The target is a YopX protein domain-containing protein from Bacteroidota. The sequence used here may be a single domain of it.

Target sequence: MKTQSVWMSYDLGIKGDYPGLYKWLDTNEAKECGNSVTYFKYKFSSDVMTELINDLQENIEFKNGDRVYAIFKHKNNDGKISTVGKFIIGNRKASPWEGYAPIDEDILDQ

The site is mostly a surface of β-strands, presenting the target's Trp7, Val37, Tyr39, Tyr69, Ile71, Thr83 and Phe87 alongside the basic Arg67 and Lys73. Nearby loops contribute Asn35, Arg92 and Lys93.

The starting design is a 67-residue helical minibinder: DNEFEQLARLAILVNQYMSLMPELAKKNGGKDEEKDEKAFAKAWKEFDKTGDLKKFEKLIEILAAQQ

Folding the sequences together gives this model.
Amino acid sequence: MKTQSVWMSYDLGIKGDYPGLYKWLDTNEAKECGNSVTYFKYKFSSDVMTELINDLQENIEFKNGDRVYAIFKHKNNDGKISTVGKFIIGNRKASPWEGYAPIDEDILDQ
Amino acid sequence: DNEFEQLARLAILVNQYMSLMPELAKKNGGKDEEKDEKAFAKAWKEFDKTGDLKKFEKLIEILAAQQ
Repeated sequence: MKTQSVWMSYDLGIKGDYPGLYKWLDTNEAKECGNSVTYFKYKFSSDVMTELINDLQENIEFKNGDRVYAIFKHKNNDGKISTVGKFIIGNRKASPWEGYAPIDEDILDQ
Repeated sequence: DNEFEQLARLAILVNQYMSLMPELAKKNGGKDEEKDEKAFAKAWKEFDKTGDLKKFEKLIEILAAQQ
């Protein structure tokens, strides 16, 4: 079992699953570092990114436009340490208010 | 110790960056998207080499001034 220090920045919309997120953060003993920024030590078996993404998606109900960005130090094959950052949920252009309007989109343009 | 604070600060700057991107995407129909991505990557690389966040802070200032 390996451990990775992760700094995680999240940007959920107003309809985001904050209860699921906060429960996950508490379970993982996360520390608050700023508004919507947290730090935790994540335990993993083989690939930290795959396991973290699956873990979050299994425990948090993400909506369209939700974004989570993870930052960590990575030691490459040469022994050099670099700072890695990646959108692990959503993407750079997603908006937390995407899908905020309570109109049934399935009804429109079916 | 100092690394913890630097990475926490980086994460905060990334959060600010995320807040600005929806407004910028609207503004020029995303025309400047490639420039903004290159500036982000350049600021990231500078931080990774030197621990200096000045390019990131400058990037946020520039993007905020556009909106």

Its first two helices lie against the site. Each mutant is made from, and compared with, the best design so far, called the template. All structures are computed, and every verdict on binding is calculated from them rather than measured.

## Mutant 1: position 7

With p.Leu7Met in helix 1, the binder is predicted to bind far more tightly. Leucine packs against the target's Trp7 and Lys73; methionine keeps both and also reaches Ile71, Phe72 and Thr83. Its longer, unbranched side chain probably fills this largely nonpolar space better. The mutant becomes the template.

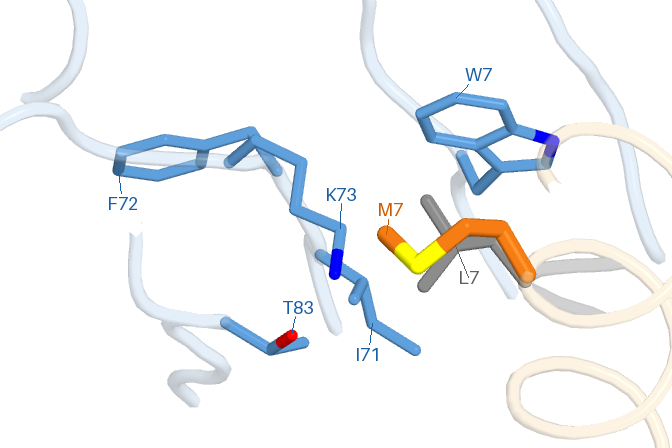
The p.Leu7Met change beside target Trp7, Ile71, Phe72, Lys73 and Thr83, with the old side chain gray, the new one orange and target residues blue. Each close-up shows one of several predicted models, with close polar atoms joined by dashes; some don't hold up in repeat predictions, and the text doesn't count them.

## Mutant 2: position 18

Further along helix 1, p.Met18His is predicted to bind more tightly. Methionine lies against target Ser9, Tyr10, Asp11, Arg67 and Phe87. Histidine keeps Phe87 and a backbone hydrogen bond to Arg67, trading the rest for Tyr69 and Arg92, with which it hydrogen-bonds. A polar ring may suit this mix of aromatic and charged neighbors. The change is carried forward.

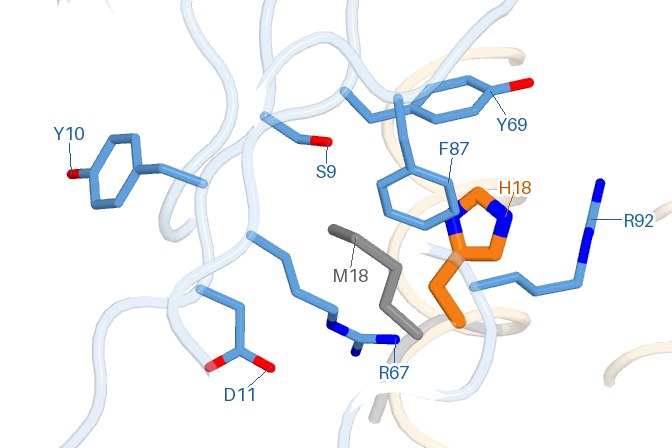
The p.Met18His change among target residues including Arg67, Tyr69, Phe87 and Arg92.

## Mutant 3: position 11

The p.Ala11Glu mutant is predicted to bind far more weakly, and no reliable pose emerges. In the template, this helix 1 alanine just grazes target Trp7, Val37 and Ile71. Glutamate would probably crowd those greasy side chains and bury an unpaired charge. Alanine stays.

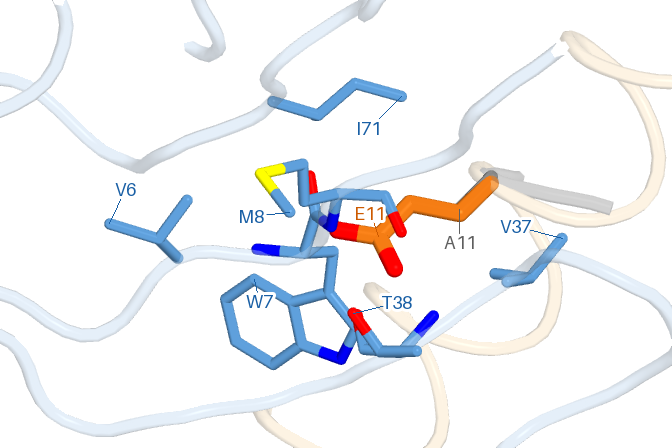
The p.Ala11Glu mutant laid onto the earlier pose, near target Trp7, Val37 and Ile71.

## Mutant 4: position 7

Far weaker binding is predicted for p.Met7Arg, which the modelling cannot place with confidence. Methionine sits among target Trp7, Phe72, Lys73 and Thr83. Arginine is also long and flexible, but its charged tip is costly to strip of water and may be repelled by Lys73. The template stands.

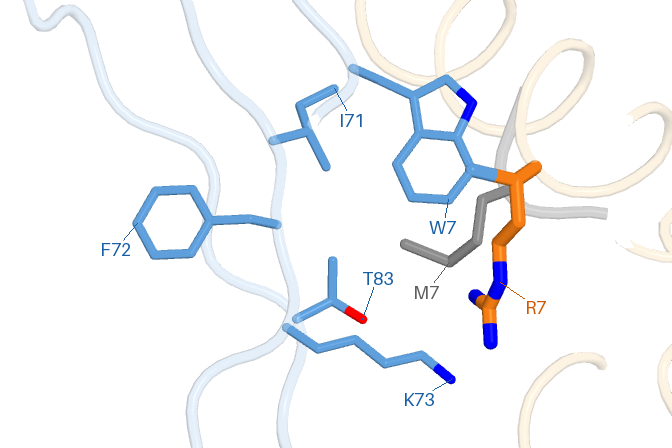
The p.Met7Arg change with target Trp7, Ile71, Phe72, Lys73 and Thr83.

## Mutant 5: position 26

The binder carrying p.Lys26Asn is predicted to bind more weakly. Neither residue touches the target consistently, so contacts do not explain the result. Asparagine generally favors helices less than lysine does and might unsettle helix 1. Lysine is retained.

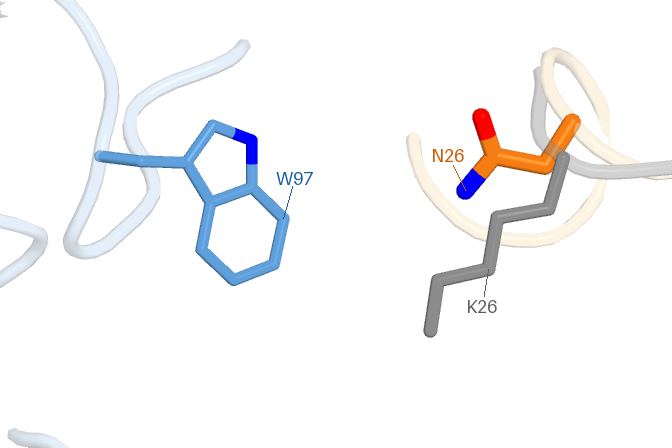
The p.Lys26Asn change, shown with target Trp97.

## Mutant 6: positions 8, 22 and 37

Together, p.Ala8Thr, p.Pro22Asp and p.Glu37Lys are predicted to make the binder bind more tightly. In helix 1, Thr8 keeps alanine's contact with target Cys33 and adds a hydrogen bond to Trp7. Asp22 forms a salt bridge with target Arg67, which proline only brushes, though it also approaches the like-charged Asp11. In helix 2, Lys37 gives up glutamate's salt bridge to target Arg92, while binder His18 loses its backbone bond to Arg67.

The new polar links may outweigh the losses, but no single change can be credited. All three enter the template.

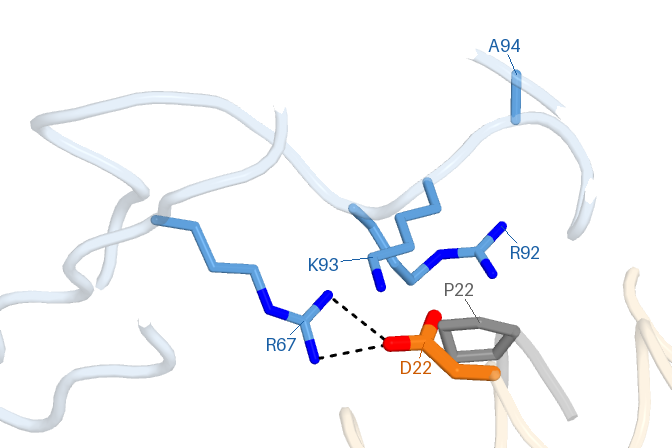
The p.Pro22Asp change beside target Arg67, Arg92, Lys93 and Ala94.

## Mutant 7: position 15

Predicted binding is about the same with p.Asn15His, in helix 1. Both residues pack on target Ser9 and Val37. Histidine exchanges a hydrogen bond to the backbone of Asn35 for contact with Ser36, apparently an even trade. The template keeps asparagine.

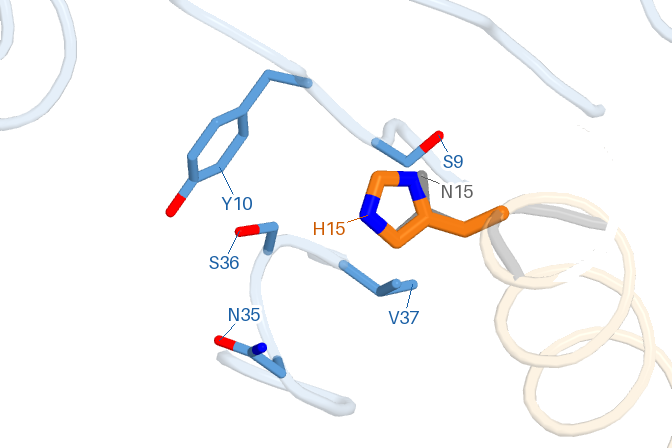
The p.Asn15His change, with the old binder laid onto the new pose, near target Ser9, Asn35, Ser36 and Val37.

## Mutant 8: position 47

In helix 2, p.Phe47His yields a mutant predicted to bind more weakly. Phenylalanine rests on target Thr83, which the smaller, more polar histidine scarcely reaches. Binder Met7 also loses its packing on Phe72, and binder Asp48 its packing on Thr83, suggesting that the phenyl ring supports its neighbors. The change is dropped.

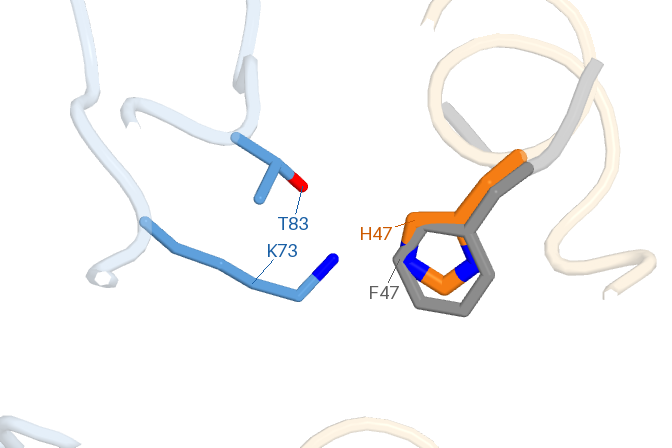
The p.Phe47His change near target Lys73 and Thr83.

## Mutant 9: position 44

The p.Trp44Val mutant is predicted to bind far more weakly. From helix 2, tryptophan covers target Ile71, Thr83, Val84 and Gly85 and hydrogen-bonds to the Thr83 backbone. Valine has neither the breadth nor the side-chain donor, and makes only glancing contact with Thr83. Binder Leu10, Asn15 and Phe47 lose packing too, and new contacts with the target's loops evidently do not compensate. Tryptophan remains.

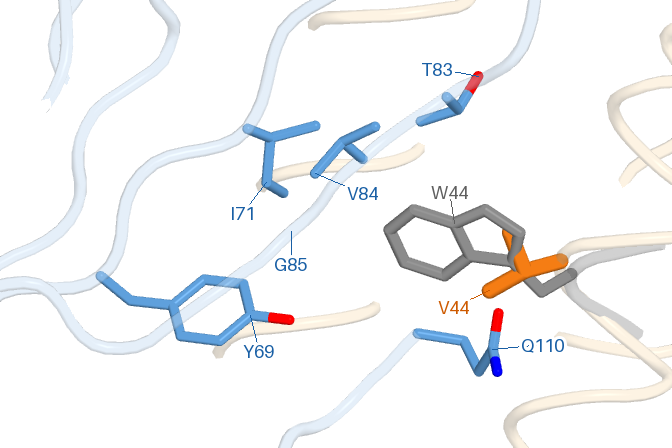
The p.Trp44Val change over target residues including Ile71, Thr83, Val84 and Gly85.

## Mutant 10: positions 15, 37 and 54

Combining p.Asn15His, p.Lys37Glu and p.Lys54Glu leaves predicted binding essentially unchanged. His15 makes the same trade as before, Glu37 restores the salt bridge to target Arg92, and position 54, in helix 3, has no lasting target contact in either form. The bridge may be worth little, as exposed ion pairs often are, although the other changes could mask its effect. None is adopted.

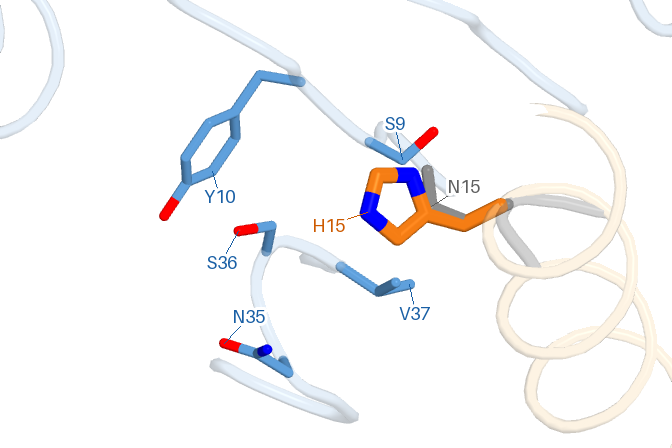
The p.Asn15His change beside target Ser9, Tyr10, Asn35, Ser36 and Val37.

## Mutant 11: positions 4, 7 and 44

With p.Phe4Ile, p.Met7Glu and p.Trp44Thr, the binder is predicted to bind far more weakly and has no dependable pose. The changes remove the ring that packs on target Trp7 and Tyr39, put a charge in methionine's largely nonpolar space, and take away the indole covering Ile71 and Thr83 to Gly85. Each could plausibly do harm, but their shares cannot be separated. The template is kept.

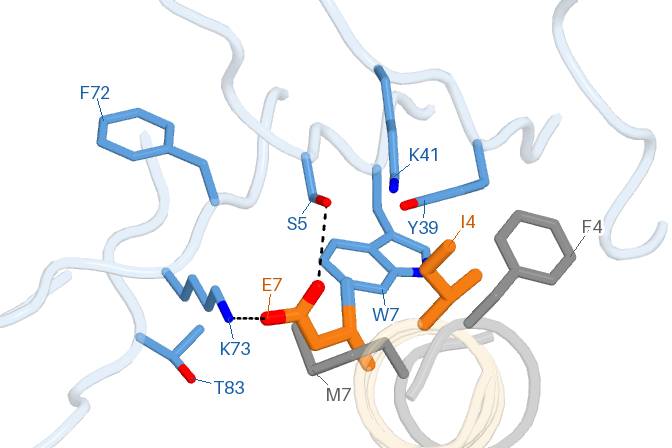
The p.Met7Glu and p.Phe4Ile changes near target residues including Trp7, Tyr39, Phe72 and Lys73.

## Mutant 12: position 38

No appreciable difference in binding is predicted for p.Lys38Arg. Neither side chain makes steady contact with the target from this spot in helix 2, and the positive charge is conserved. Lysine stays.

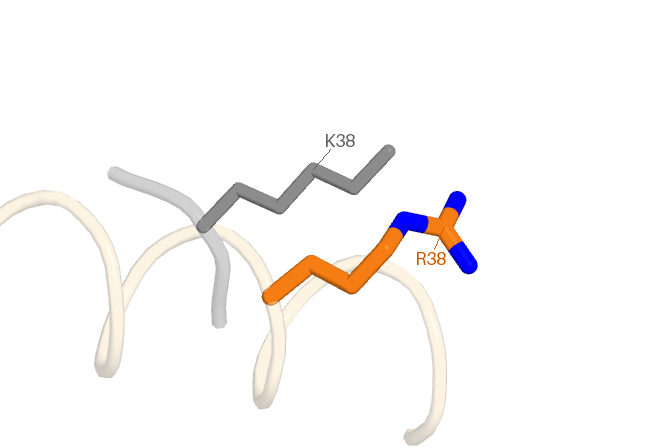
The p.Lys38Arg change, with no target residue close enough to draw.

## Mutant 13: position 7

The p.Met7Gln mutant is predicted to bind more weakly. Glutamine still packs on target Trp7 and Lys73, but loses Phe72 and replaces packing on Thr83 with a hydrogen bond. Binder Glu3 gains a salt bridge to Lys73, while binder Asp48 loses packing on Thr83. A neutral amide seems better tolerated than a charge here, yet a poor substitute for methionine's nonpolar contact. It is not carried forward.

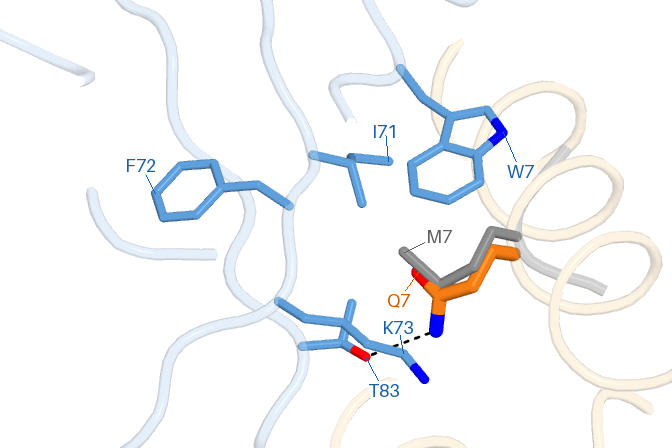
The p.Met7Gln change among target Trp7, Ile71, Phe72, Lys73 and Thr83.

## Mutant 14: positions 10, 14 and 47

Weaker binding is predicted when p.Leu10Phe, p.Val14Thr and p.Phe47Ala are made together. In helix 1, Phe10 packs on target Thr83 instead of Ile71, and Thr14 keeps valine's contacts with Tyr69 and Ile71. Ala47 no longer reaches Thr83, and binder Met7 slips from Phe72 and Thr83. This echoes the earlier loss of Phe47, though the effect cannot be pinned on one change. The template is unaltered.

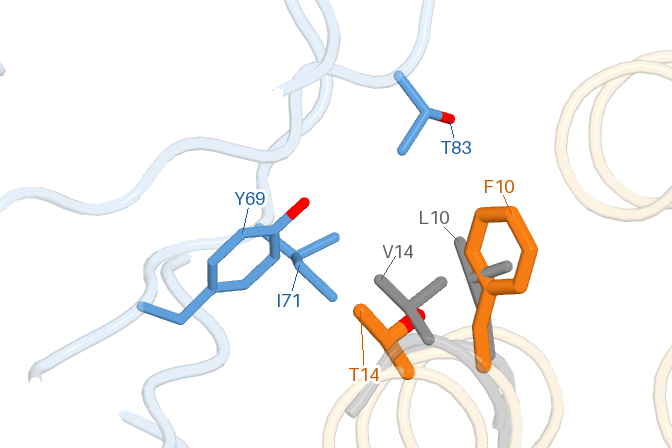
The p.Val14Thr and p.Leu10Phe changes beside target Tyr69, Ile71 and Thr83.

## Mutant 15: position 12

The binder with p.Ile12Leu is predicted to bind about as tightly as the template. This helix 1 isoleucine skims target Cys33 and Val37, whereas leucine packs on Val37. Elsewhere, binder Asp22 gains contact with Lys93 and binder Glu3 loses contact with Lys73. The position appears to accept either isomer, and isoleucine is kept.

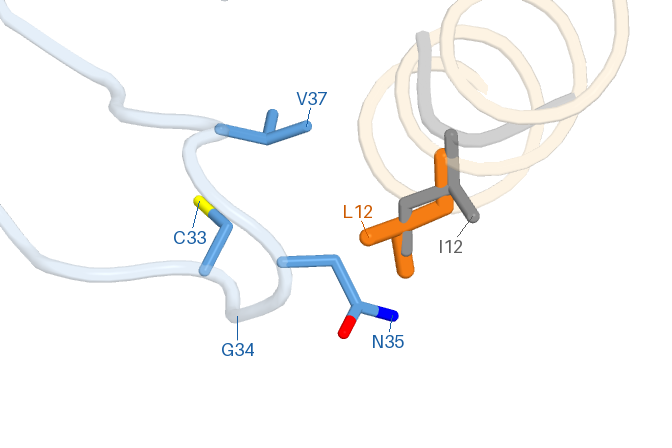
The p.Ile12Leu change next to target Cys33, Gly34, Asn35 and Val37.

## Mutant 16: position 48

For p.Asp48Tyr, in helix 2, the prediction is far weaker binding. Aspartate packs on target Ser82 and Thr83 and hydrogen-bonds to both the backbone and side chain of Thr83. Tyrosine retains only the Ser82 contact, and binder Phe47 also comes away from Thr83. A compact carboxylate probably fastens this strand in a way the bulky ring cannot. Aspartate stays.

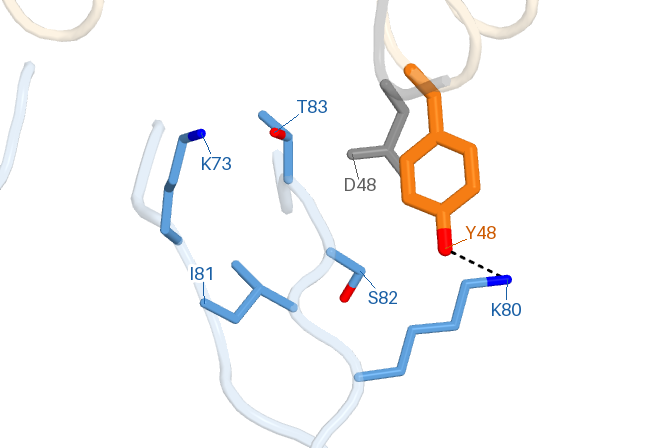
The p.Asp48Tyr change near target Lys73, Lys80, Ile81, Ser82 and Thr83.

## What the target favors

The best design is mutant 6, which carries p.Leu7Met, p.Ala8Thr, p.Met18His, p.Pro22Asp and p.Glu37Lys. It is predicted to bind far more tightly than the starting design, with a confidently modelled interface.

Final sequence: DNEFEQMTRLAILVNQYHSLMDELAKKNGGKDEEKDKKAFAKAWKEFDKTGDLKKFEKLIEILAAQQ

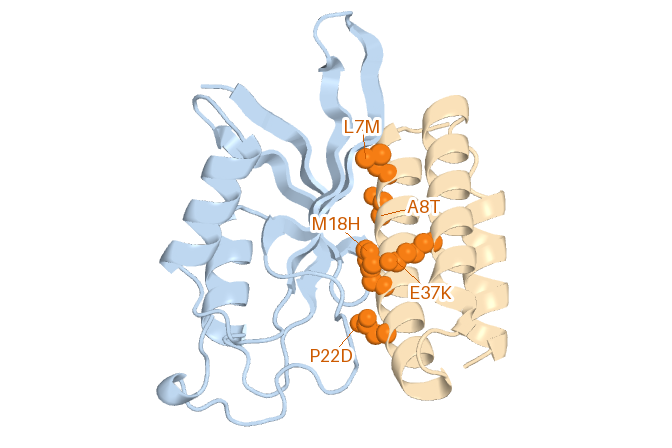
The whole final complex, with the target pale blue, the binder pale orange and side chains that differ from the start as orange spheres.

On the binder's helix 1, the predictions favor a long, flexible, nonpolar side chain at position 7, against target Trp7, Phe72, Lys73 and Thr83. They favor small alanine over glutamate at 11, and histidine over methionine at 18, beside target Tyr69 and Phe87. Binder Phe4, Leu10 and Val14 extend the packing, and Thr8 and Asp22 add polar links to target Trp7 and Arg67, though none of these is tested alone.

On helix 2, the favored residues converge on target Thr83: a broad, hydrogen-bonding tryptophan at 44, a nonpolar ring at 47 and a compact hydrogen-bond acceptor at 48.

Binder positions 12, 15 and 38 tolerate the substitutions tried, while Lys26 is preferred to asparagine despite making no steady contact. The predictions argue against charge or polarity at 7, a large acidic residue at 11, smaller side chains at 44 or 47, and a bulky ring in place of the aspartate at 48.